# Side chains at the interface between a minibinder and ComFB

The target is ComFB, a late competence development protein from Bacillota, and the sequence used here may represent one domain of it. The site is mostly helical: a stretch of small and hydrophobic residues lies beside a helix bearing several charged side chains, with loop residues at the edges.

Target sequence: MIRNYIELTVEETVDDVIQKYKEKNPNTCTCARCRLDTMAIALNNLPTRYVVTNEGEIYTKVAMDLVGGRAQIVAAILNAIKIVQSNPRH

Starting minibinder, 94 residues: NNMADIKKLIELFNLLQELIDKVKKDPDVDFEEIGKKAKEILDEAIKIDPSIKDFEEDLRAFFSEDGVHRPFVLIYLEDLKRAVIETIKKLENQ

Predicted starting complex, target first:
């Protein structure tokens, strides 16, 4: 099957990034809408990385050995949080 | 030309490692100072390998006053260090 590696990684990472951002910004809204808006904005600012997975295999996302890939994903989430928190839709 | 660039990149690698060590070991580290030094290293690296320019936008995200956090700073610095190593490897294979 085909999966977007970037989408999977953002989904697994976004909550940790939001939580750490809230540690420095206590008024951060963590509602489901703000979370989804954060993910959408981050994903729209990241390249896609479609991968072919083995049928029934579960890929681990622990090792991001691509140069700049981990920093790029976290940066996109951080920038997305700033946008969402400045213009909440709720 | 390549040898001078490789020598400069090794210097930048060592400076990055010093920043990483300082962030890990100093609980009172000034992240604004770390960000300034990381920017200086980044600008020098970009002169040799323009593909590293993508780290410039990321730097602002990681070192902003409302987003800066020790684990995230380390992710940024380690990835930048890896990019410098990959450039050295590319130049060595030319």
């Amino acid at each position: 099957m085909i999966r977007n590696y970037i989408e999977l990684t953002v989904e697994e990472t976004v909550d940790d990034v939001i939580q750490k951002y809230k540690e420095k910004n206590p008024n951060t809204c963590t509602c489901a809408r703000c979370r989804l808006d954060t993910m959408a904005i981050a994903l729209n600012n990241l390249p896609t990385r479609y991968v072919v997975t083995n049928e029934g295999e579960i890929y681990t996302k622990v090792a991001m050995d691509l140069v700049g890939g981990r920093a790029q994903i976290v940066a996109a989430i951080l920038n997305a949080i700033k946008i969402v928190q400045s213009n909440p839709r709720h | 030309n390549n040898m001078a660039d490789i020598k400069k990149l090794i210097e930048l690698f060592n400076l990055l490692q010093e920043l990483i060590d300082k962030v890990k070991k100093d609980p009172d580290v000034d992240f604004e100072e770390i960000g300034k030094k990381a920017k200086e290293i980044l600008d020098e690296a970009i002169k040799i390998d323009p593909s590293i320019k993508d780290f410039e936008e990321d730097l602002r995200a990681f070192f902003s006053e409302d987003g800066v956090h020790r684990p995230f700073v380390l992710i940024y610095l380690e990835d930048l260090k890896r990019a410098v190593i990959e450039t050295i490897k590319k130049l060595e294979n030319q």

All structures and binding effects here are model predictions, and experiments might show something different.

The binder meets this site with helix 3, helix 4 and the loop between them. Helix 3 lies against target Gly68, Ala71, Val74 and Ala75, while the loop reaches target Lys20, Glu23, Lys24, Asn25 and Lys82. On helix 4, binder Phe72 sits among target Val17, Lys20, Val74 and Leu78, and later residues meet target Val67, Gly68, Arg70 and Ala71. Each round mutates the best design so far and is judged against it.

## The loop and its flanking helices

Round 1 checks p.Asp66Gln in silico, and it looks like a downgrade in predicted binding. Binder Asp66 sits in the loop and makes a backbone hydrogen bond with target Asn25. The glutamine variant cannot be placed reliably, so its contacts are unknown. Aspartate often stabilizes turns, and a longer, neutral side chain may support this loop less well.

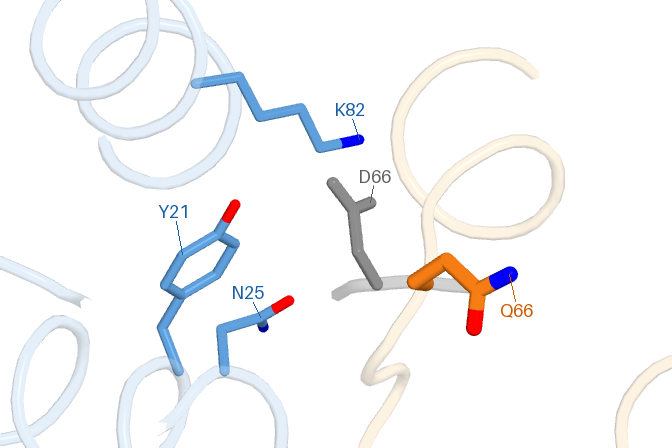
The p.Asp66Gln variant is laid onto the earlier pose, with the old side chain in gray, the new one in orange and target Tyr21, Asn25 and Lys82 in blue. These views use one predicted model apiece and draw its polar contacts as dashes; a bond that most other predictions lack is treated as absent in the text.

In round 2 it is p.Phe55Leu that is tested, and predicted binding worsens. Binder Phe55, on helix 3, rests on target Gly68, whereas the leucine variant has no dependable placement. Glycine leaves its backbone exposed, and a flat ring plausibly covers that surface better than a smaller, branched side chain.

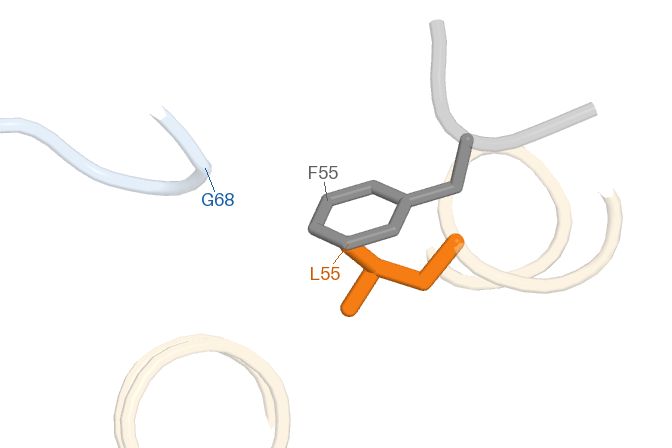
The p.Phe55Leu mutation is shown beside target Gly68.

Model output for round 3, p.Phe62Trp, indicates impaired binding. Binder Phe62, also on helix 3, covers target Ala71, Val74 and Ala75. With tryptophan, the arrangement of the complex is uncertain. The patch is nonpolar, but the larger double ring may be too bulky for the space over it.

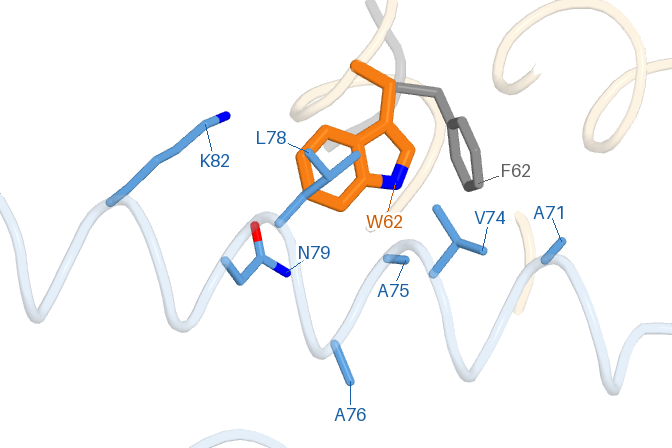
The p.Phe62Trp variant is laid onto the earlier pose near target Ala71, Val74, Ala75 and Leu78.

Round 4 checks p.Val68Ala with p.Asp79Ile, and the pair is a predicted downgrade. In the binder loop, Val68 makes a backbone hydrogen bond with target Lys24. On helix 4, binder Asp79 touches target Gly68 and Ala71 and hydrogen-bonds to the backbone of target Arg70 and Ala71. An isoleucine side chain cannot make such bonds, a possible cause, although the variant has no trustworthy pose and neither mutation is isolated. The starting design remains the best design so far.

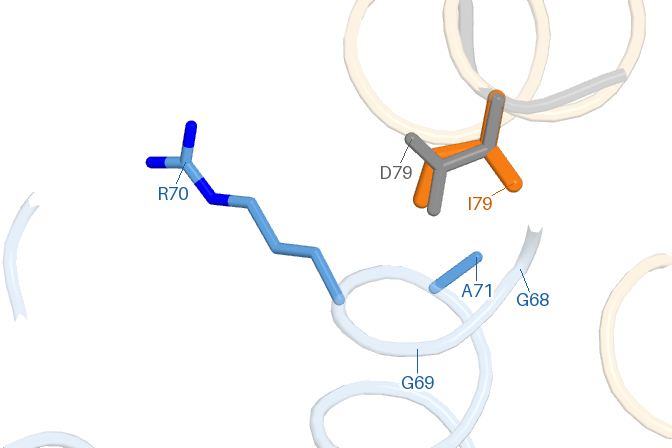
The p.Asp79Ile mutation is shown near target Gly68, Gly69, Arg70 and Ala71, with the variant laid onto the earlier pose.

## Helix 3 opposite target Ala75

The mutation in round 5 is p.Asp58Thr, and predicted binding holds about level. Both side chains lie against target Ala75, while elsewhere binder Ser64 loses its hydrogen bond to target Lys82. Exchanging one small residue for another seems to cover little new surface, and the mutation is not kept.

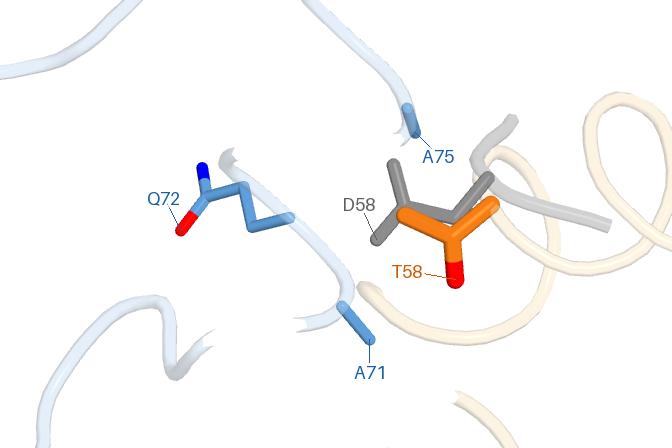
The p.Asp58Thr mutation is shown with target Ala71, Gln72 and Ala75.

For round 6, p.Asp58Trp, the model reports greatly improved binding. Where aspartate touches only target Ala75, tryptophan spreads across target Gly68, Ala71, Gln72 and Ala75. Glycine and alanine make a low, open surface, which the broad indole ring can probably bury far more fully than a short, charged side chain. This variant becomes the best design so far.

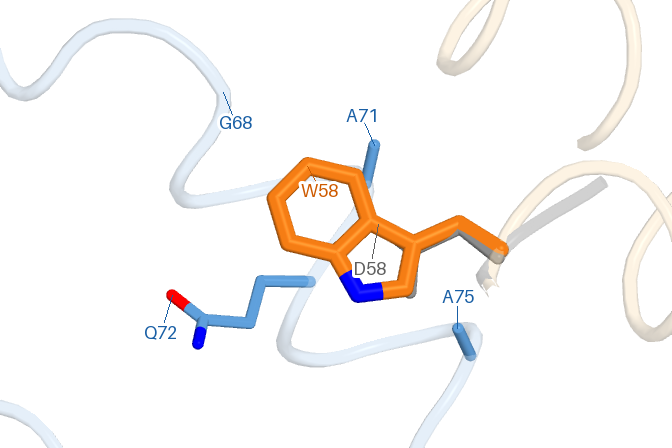
The p.Asp58Trp mutation is shown with target Gly68, Ala71, Gln72 and Ala75.

## The loop near target Leu78

Checked in silico in round 7, p.Gly67Ser with p.Arg82Ala looks like an upgrade. Binder Gly67 only grazes target Tyr21 and Leu78, whereas serine settles against Leu78. On helix 4, binder Arg82 lies against target Val67, which alanine hardly reaches. Serine may add packing and steady the loop, but the gain cannot be assigned to either mutation alone. Both are carried forward.

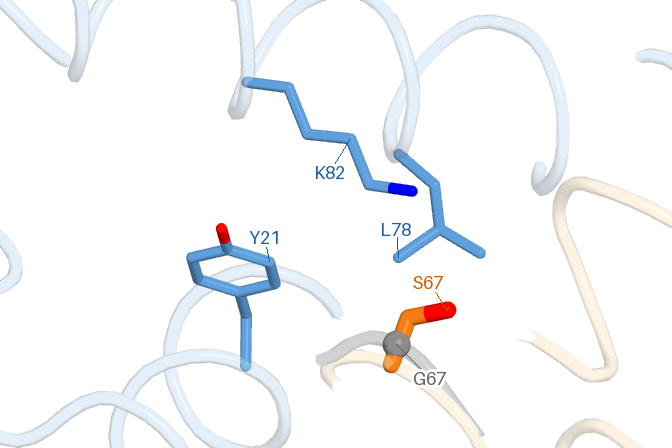
The p.Gly67Ser mutation is shown with target Tyr21, Leu78 and Lys82.

Round 8 concerns p.Ser67Thr with p.His69Phe, and predicted binding worsens sharply. Threonine gives up serine's contact with target Leu78 and only brushes target Lys24. Binder His69 lies along target Lys20, Glu23 and Lys24 and hydrogen-bonds to the Lys20 backbone, but phenylalanine sits on target Ala75 and Leu78 instead. Binder Trp58 and Ala61 both lose target Ala75, suggesting that a rearranged loop competes with helix 3. The pair is dropped.

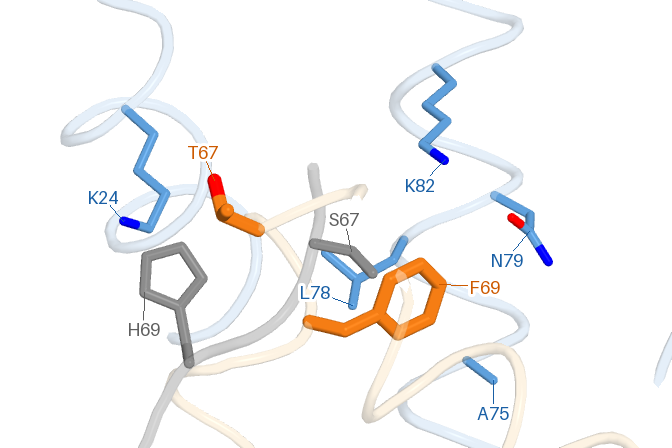
The p.His69Phe and p.Ser67Thr mutations are shown near target Lys24, Ala75 and Leu78, with the old binder laid onto the new pose.

## Helices 3 and 4 across the site

Model output for round 9, p.Ile75Tyr with p.Asp79Ser, shows severely impaired binding. In the best design so far, binder Ile75 leans on target Arg70, and binder Asp79 bonds to the backbone of target Arg70 and Ala71. No reliable complex emerges for the variant. Serine may be too short to replace those bonds, and tyrosine may crowd its neighbors.

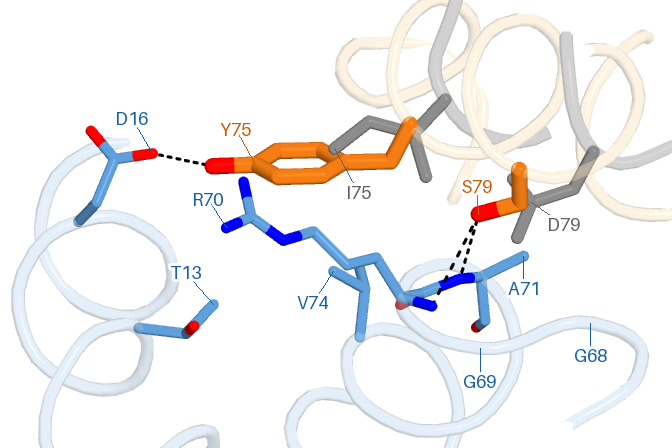
The p.Asp79Ser and p.Ile75Tyr mutations are shown with target Asp16, Gly68, Arg70, Ala71 and Val74.

Round 10 checks p.Phe55Thr, which looks like a large downgrade in the model. The ring's contact with target Gly68 disappears, and threonine finds no lasting partner. The binder shifts, gaining contacts such as its His69 on target Leu78, while its Trp58 loses target Gly68 and Ala75. Together with the leucine result, this suggests that Phe55 helps seat helix 3.

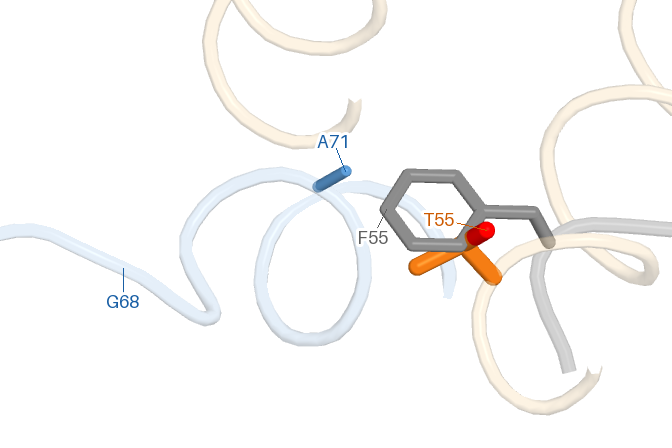
The p.Phe55Thr mutation is shown with target Gly68 and Ala71.

In round 11 it is p.Phe62Met with p.Ile75Val that is tested, and predicted binding falls steeply. Valine keeps isoleucine's contact with target Arg70, but methionine does not hold target Ala71, Val74 and Ala75 as phenylalanine does. The binder moves, and its loop loses hydrogen bonds to target Lys82 and Asn25. Flexible methionine may fill the patch poorly, although the smaller valine could also contribute.

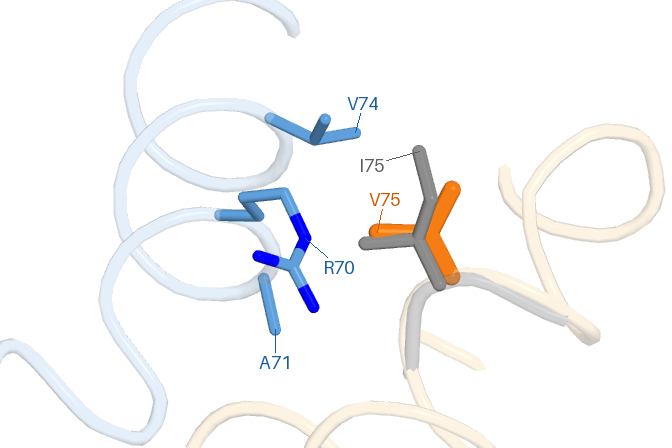
The p.Ile75Val mutation is shown with target Arg70, Ala71 and Val74.

For round 12, p.Asp79Trp, the model gives greatly impaired binding. The variant has no credible pose, but this time position 79 changes alone. Binder Asp79 bonds to the backbone of target Arg70 and Ala71 near the start of a helix, where exposed amide groups commonly welcome a carboxylate. Tryptophan cannot provide that cap, a reading that also fits the pairs containing isoleucine and serine here.

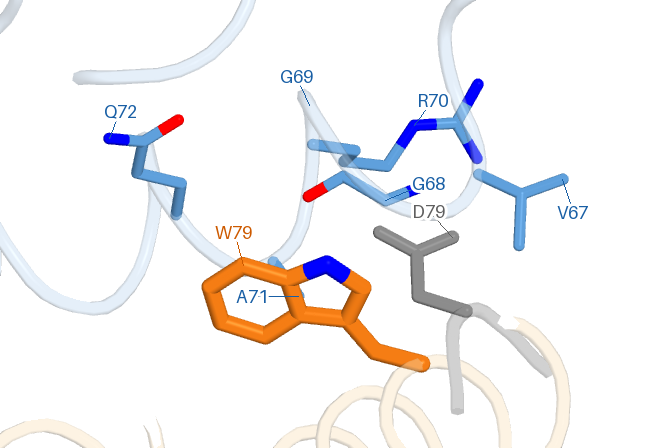
The p.Asp79Trp mutation is shown with target residues Val67 through Gln72.

Round 13 checks p.Pro71Lys in silico, and it looks like a wash. Like proline, this helix 4 lysine touches target Lys20. It adds a salt bridge with target Asp16 but brings its positive charge close to that of Lys20, and binder His69 loses contacts with target Glu23, Lys24 and the Lys20 backbone. The gains and costs may cancel, and proline stays.

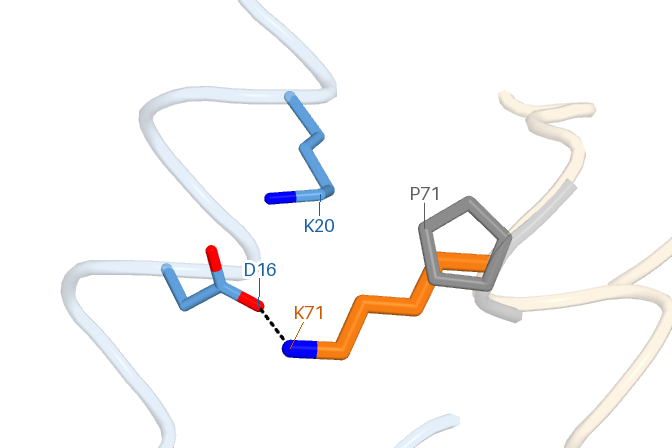
The p.Pro71Lys mutation is shown with target Asp16 and Lys20.

Round 14 concerns p.Ala61Ile with p.Ile75Tyr, and predicted binding becomes much worse. Tyrosine keeps the contact with target Arg70, adds target Val74 and hydrogen-bonds to target Asp16. However, the binder shifts: position 61 on helix 3 no longer holds target Ala75, and binder Trp58, Phe62 and Ser64 also lose contacts. New local contacts apparently do not repay the wider disturbance, and the pair is dropped.

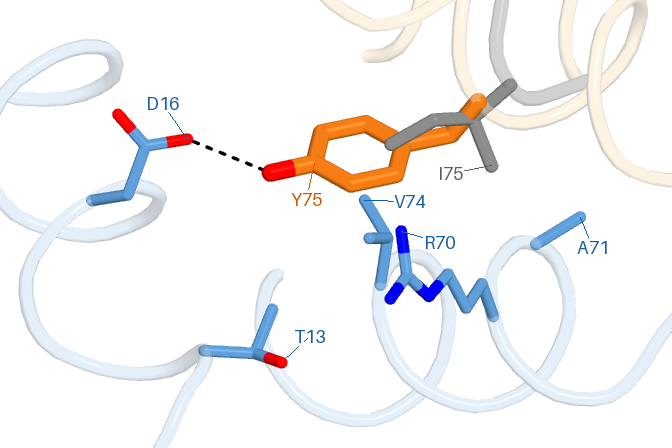
The p.Ile75Tyr mutation is shown with target Thr13, Asp16, Arg70, Ala71 and Val74.

## Helix 3 and the start of the loop

Model output for round 15, p.Ala61Leu with p.Pro71Gln, shows essentially unaltered binding. Leucine extends alanine's contact with target Ala75 to Leu78, Asn79 and Lys82, and glutamine replaces proline against target Lys20. Among other changes, binder Asp79 gains a salt bridge with target Arg70, while binder Trp58 loses target Gly68 and binder Ser64 loses its bond to target Lys82. The trade appears even, and neither mutation is kept.

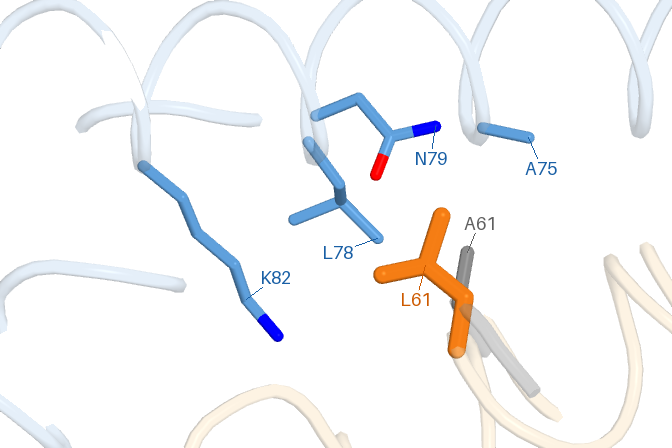
The p.Ala61Leu mutation is shown with target Ala75, Leu78, Asn79 and Lys82.

Checked in round 16, p.Trp58Thr is a large predicted downgrade. Threonine retains target Ala75 but gives up target Gly68, Ala71 and Gln72. Since threonine and aspartate fare alike in round 5, tryptophan's advantage probably comes from the surface it covers, more than from removing a charge.

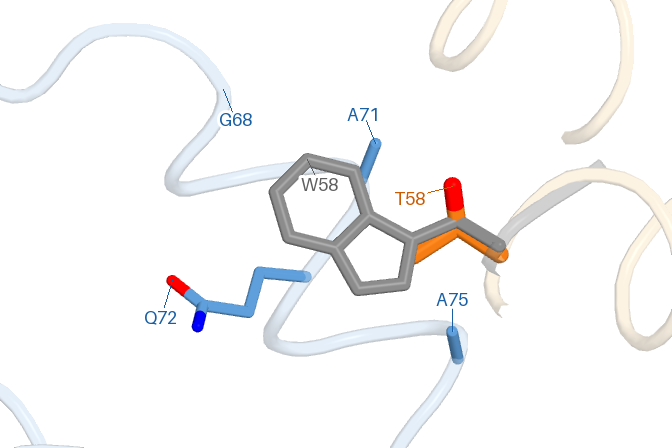
The p.Trp58Thr mutation is shown with target Gly68, Ala71, Gln72 and Ala75.

In round 17 it is p.Ala61Ile with p.Phe62Ile that is tested, and predicted binding improves. Binder Ile61 reaches beyond target Ala75 to Leu78 and Asn79, while binder Ile62 preserves the contacts with target Ala71, Val74 and Ala75. Binder Glu65 gains a backbone hydrogen bond with target Lys24, and binder Ile75 picks up target Val74. Ile61 makes no stable contact in round 14, so its fit seems to depend on the accompanying mutation. The pair joins the best design so far.

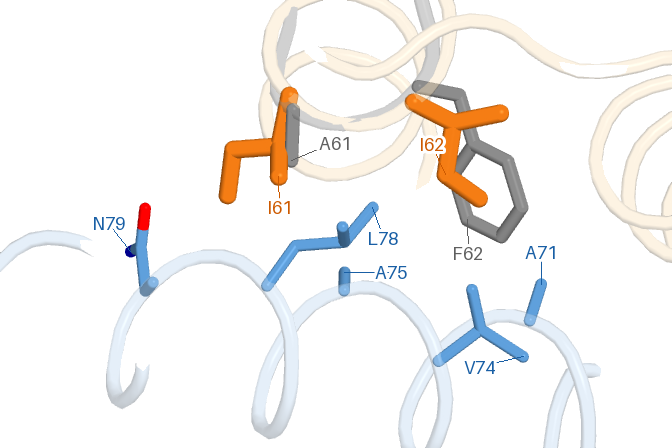
The p.Phe62Ile and p.Ala61Ile mutations are shown with target Ala71, Val74, Ala75, Leu78 and Asn79.

For round 18, p.Glu57Val with p.Glu65Arg, the model reports roughly unchanged binding. Binder Glu57, on helix 3, only skims target Asn79, and valine has no consistent contact. In the loop, arginine loses the backbone hydrogen bond of Glu65 to target Lys24 and scarcely reaches that residue. Both positions seem peripheral, and the mutations are not kept.

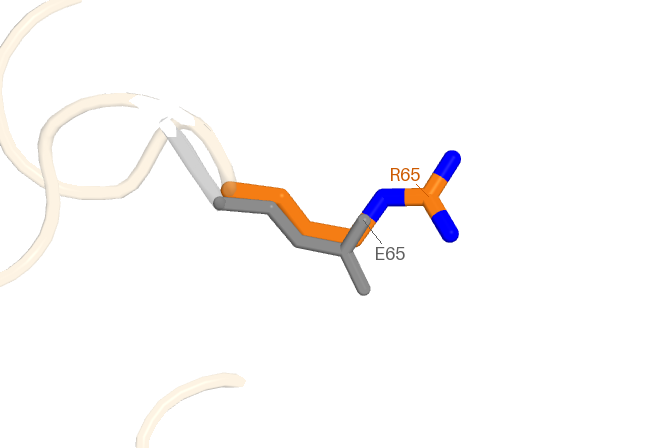
The p.Glu65Arg mutation is shown with no target residue close enough to be drawn.

## The whole interface

The best design overall comes from round 17 and carries p.Asp58Trp, p.Ala61Ile, p.Phe62Ile, p.Gly67Ser and p.Arg82Ala. It is predicted to bind far better than the start, and its interface is modelled with confidence.

Final sequence: NNMADIKKLIELFNLLQELIDKVKKDPDVDFEEIGKKAKEILDEAIKIDPSIKDFEEWLRIIFSEDSVHRPFVLIYLEDLKAAVIETIKKLENQ

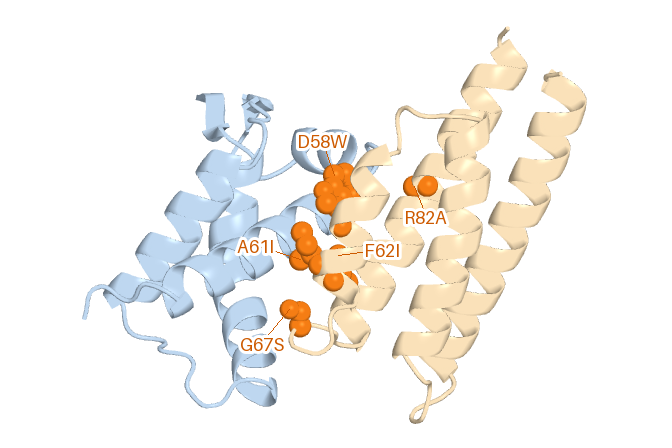
The whole final complex is shown with the target in pale blue, the binder in pale orange and the side chains that differ from the start as orange spheres.

The predictions favor broad nonpolar cover over the target stretch from Gly68 to Leu78. On binder helix 3, that means phenylalanine at 55 and tryptophan at 58, with isoleucines at 61 and 62 supported as a pair. On helix 4, they favor Asp79 against the backbone of target Arg70 and Ala71. Binder Ile75 is worth retaining, though it is only varied in pairs, and binder Phe72 is well packed but untested.

In the binder loop, the favored design places Ser64, Asp66 and Ser67 around target Lys82, and His69 by target Lys20 and Glu23, with backbone hydrogen bonds to target Lys24 and Asn25. Binder Ser67 is favored together with Ala82, while binder positions 57, 65 and 71 tolerate the changes tried without gain.

The predictions argue against smaller side chains at binder positions 55 and 58, tryptophan at 62, glutamine at 66 and replacing Asp79. They also disfavor the tested pairs containing Met62, Phe69 or Tyr75. Added contacts appear to help this binder only when helix 3 stays seated on the target.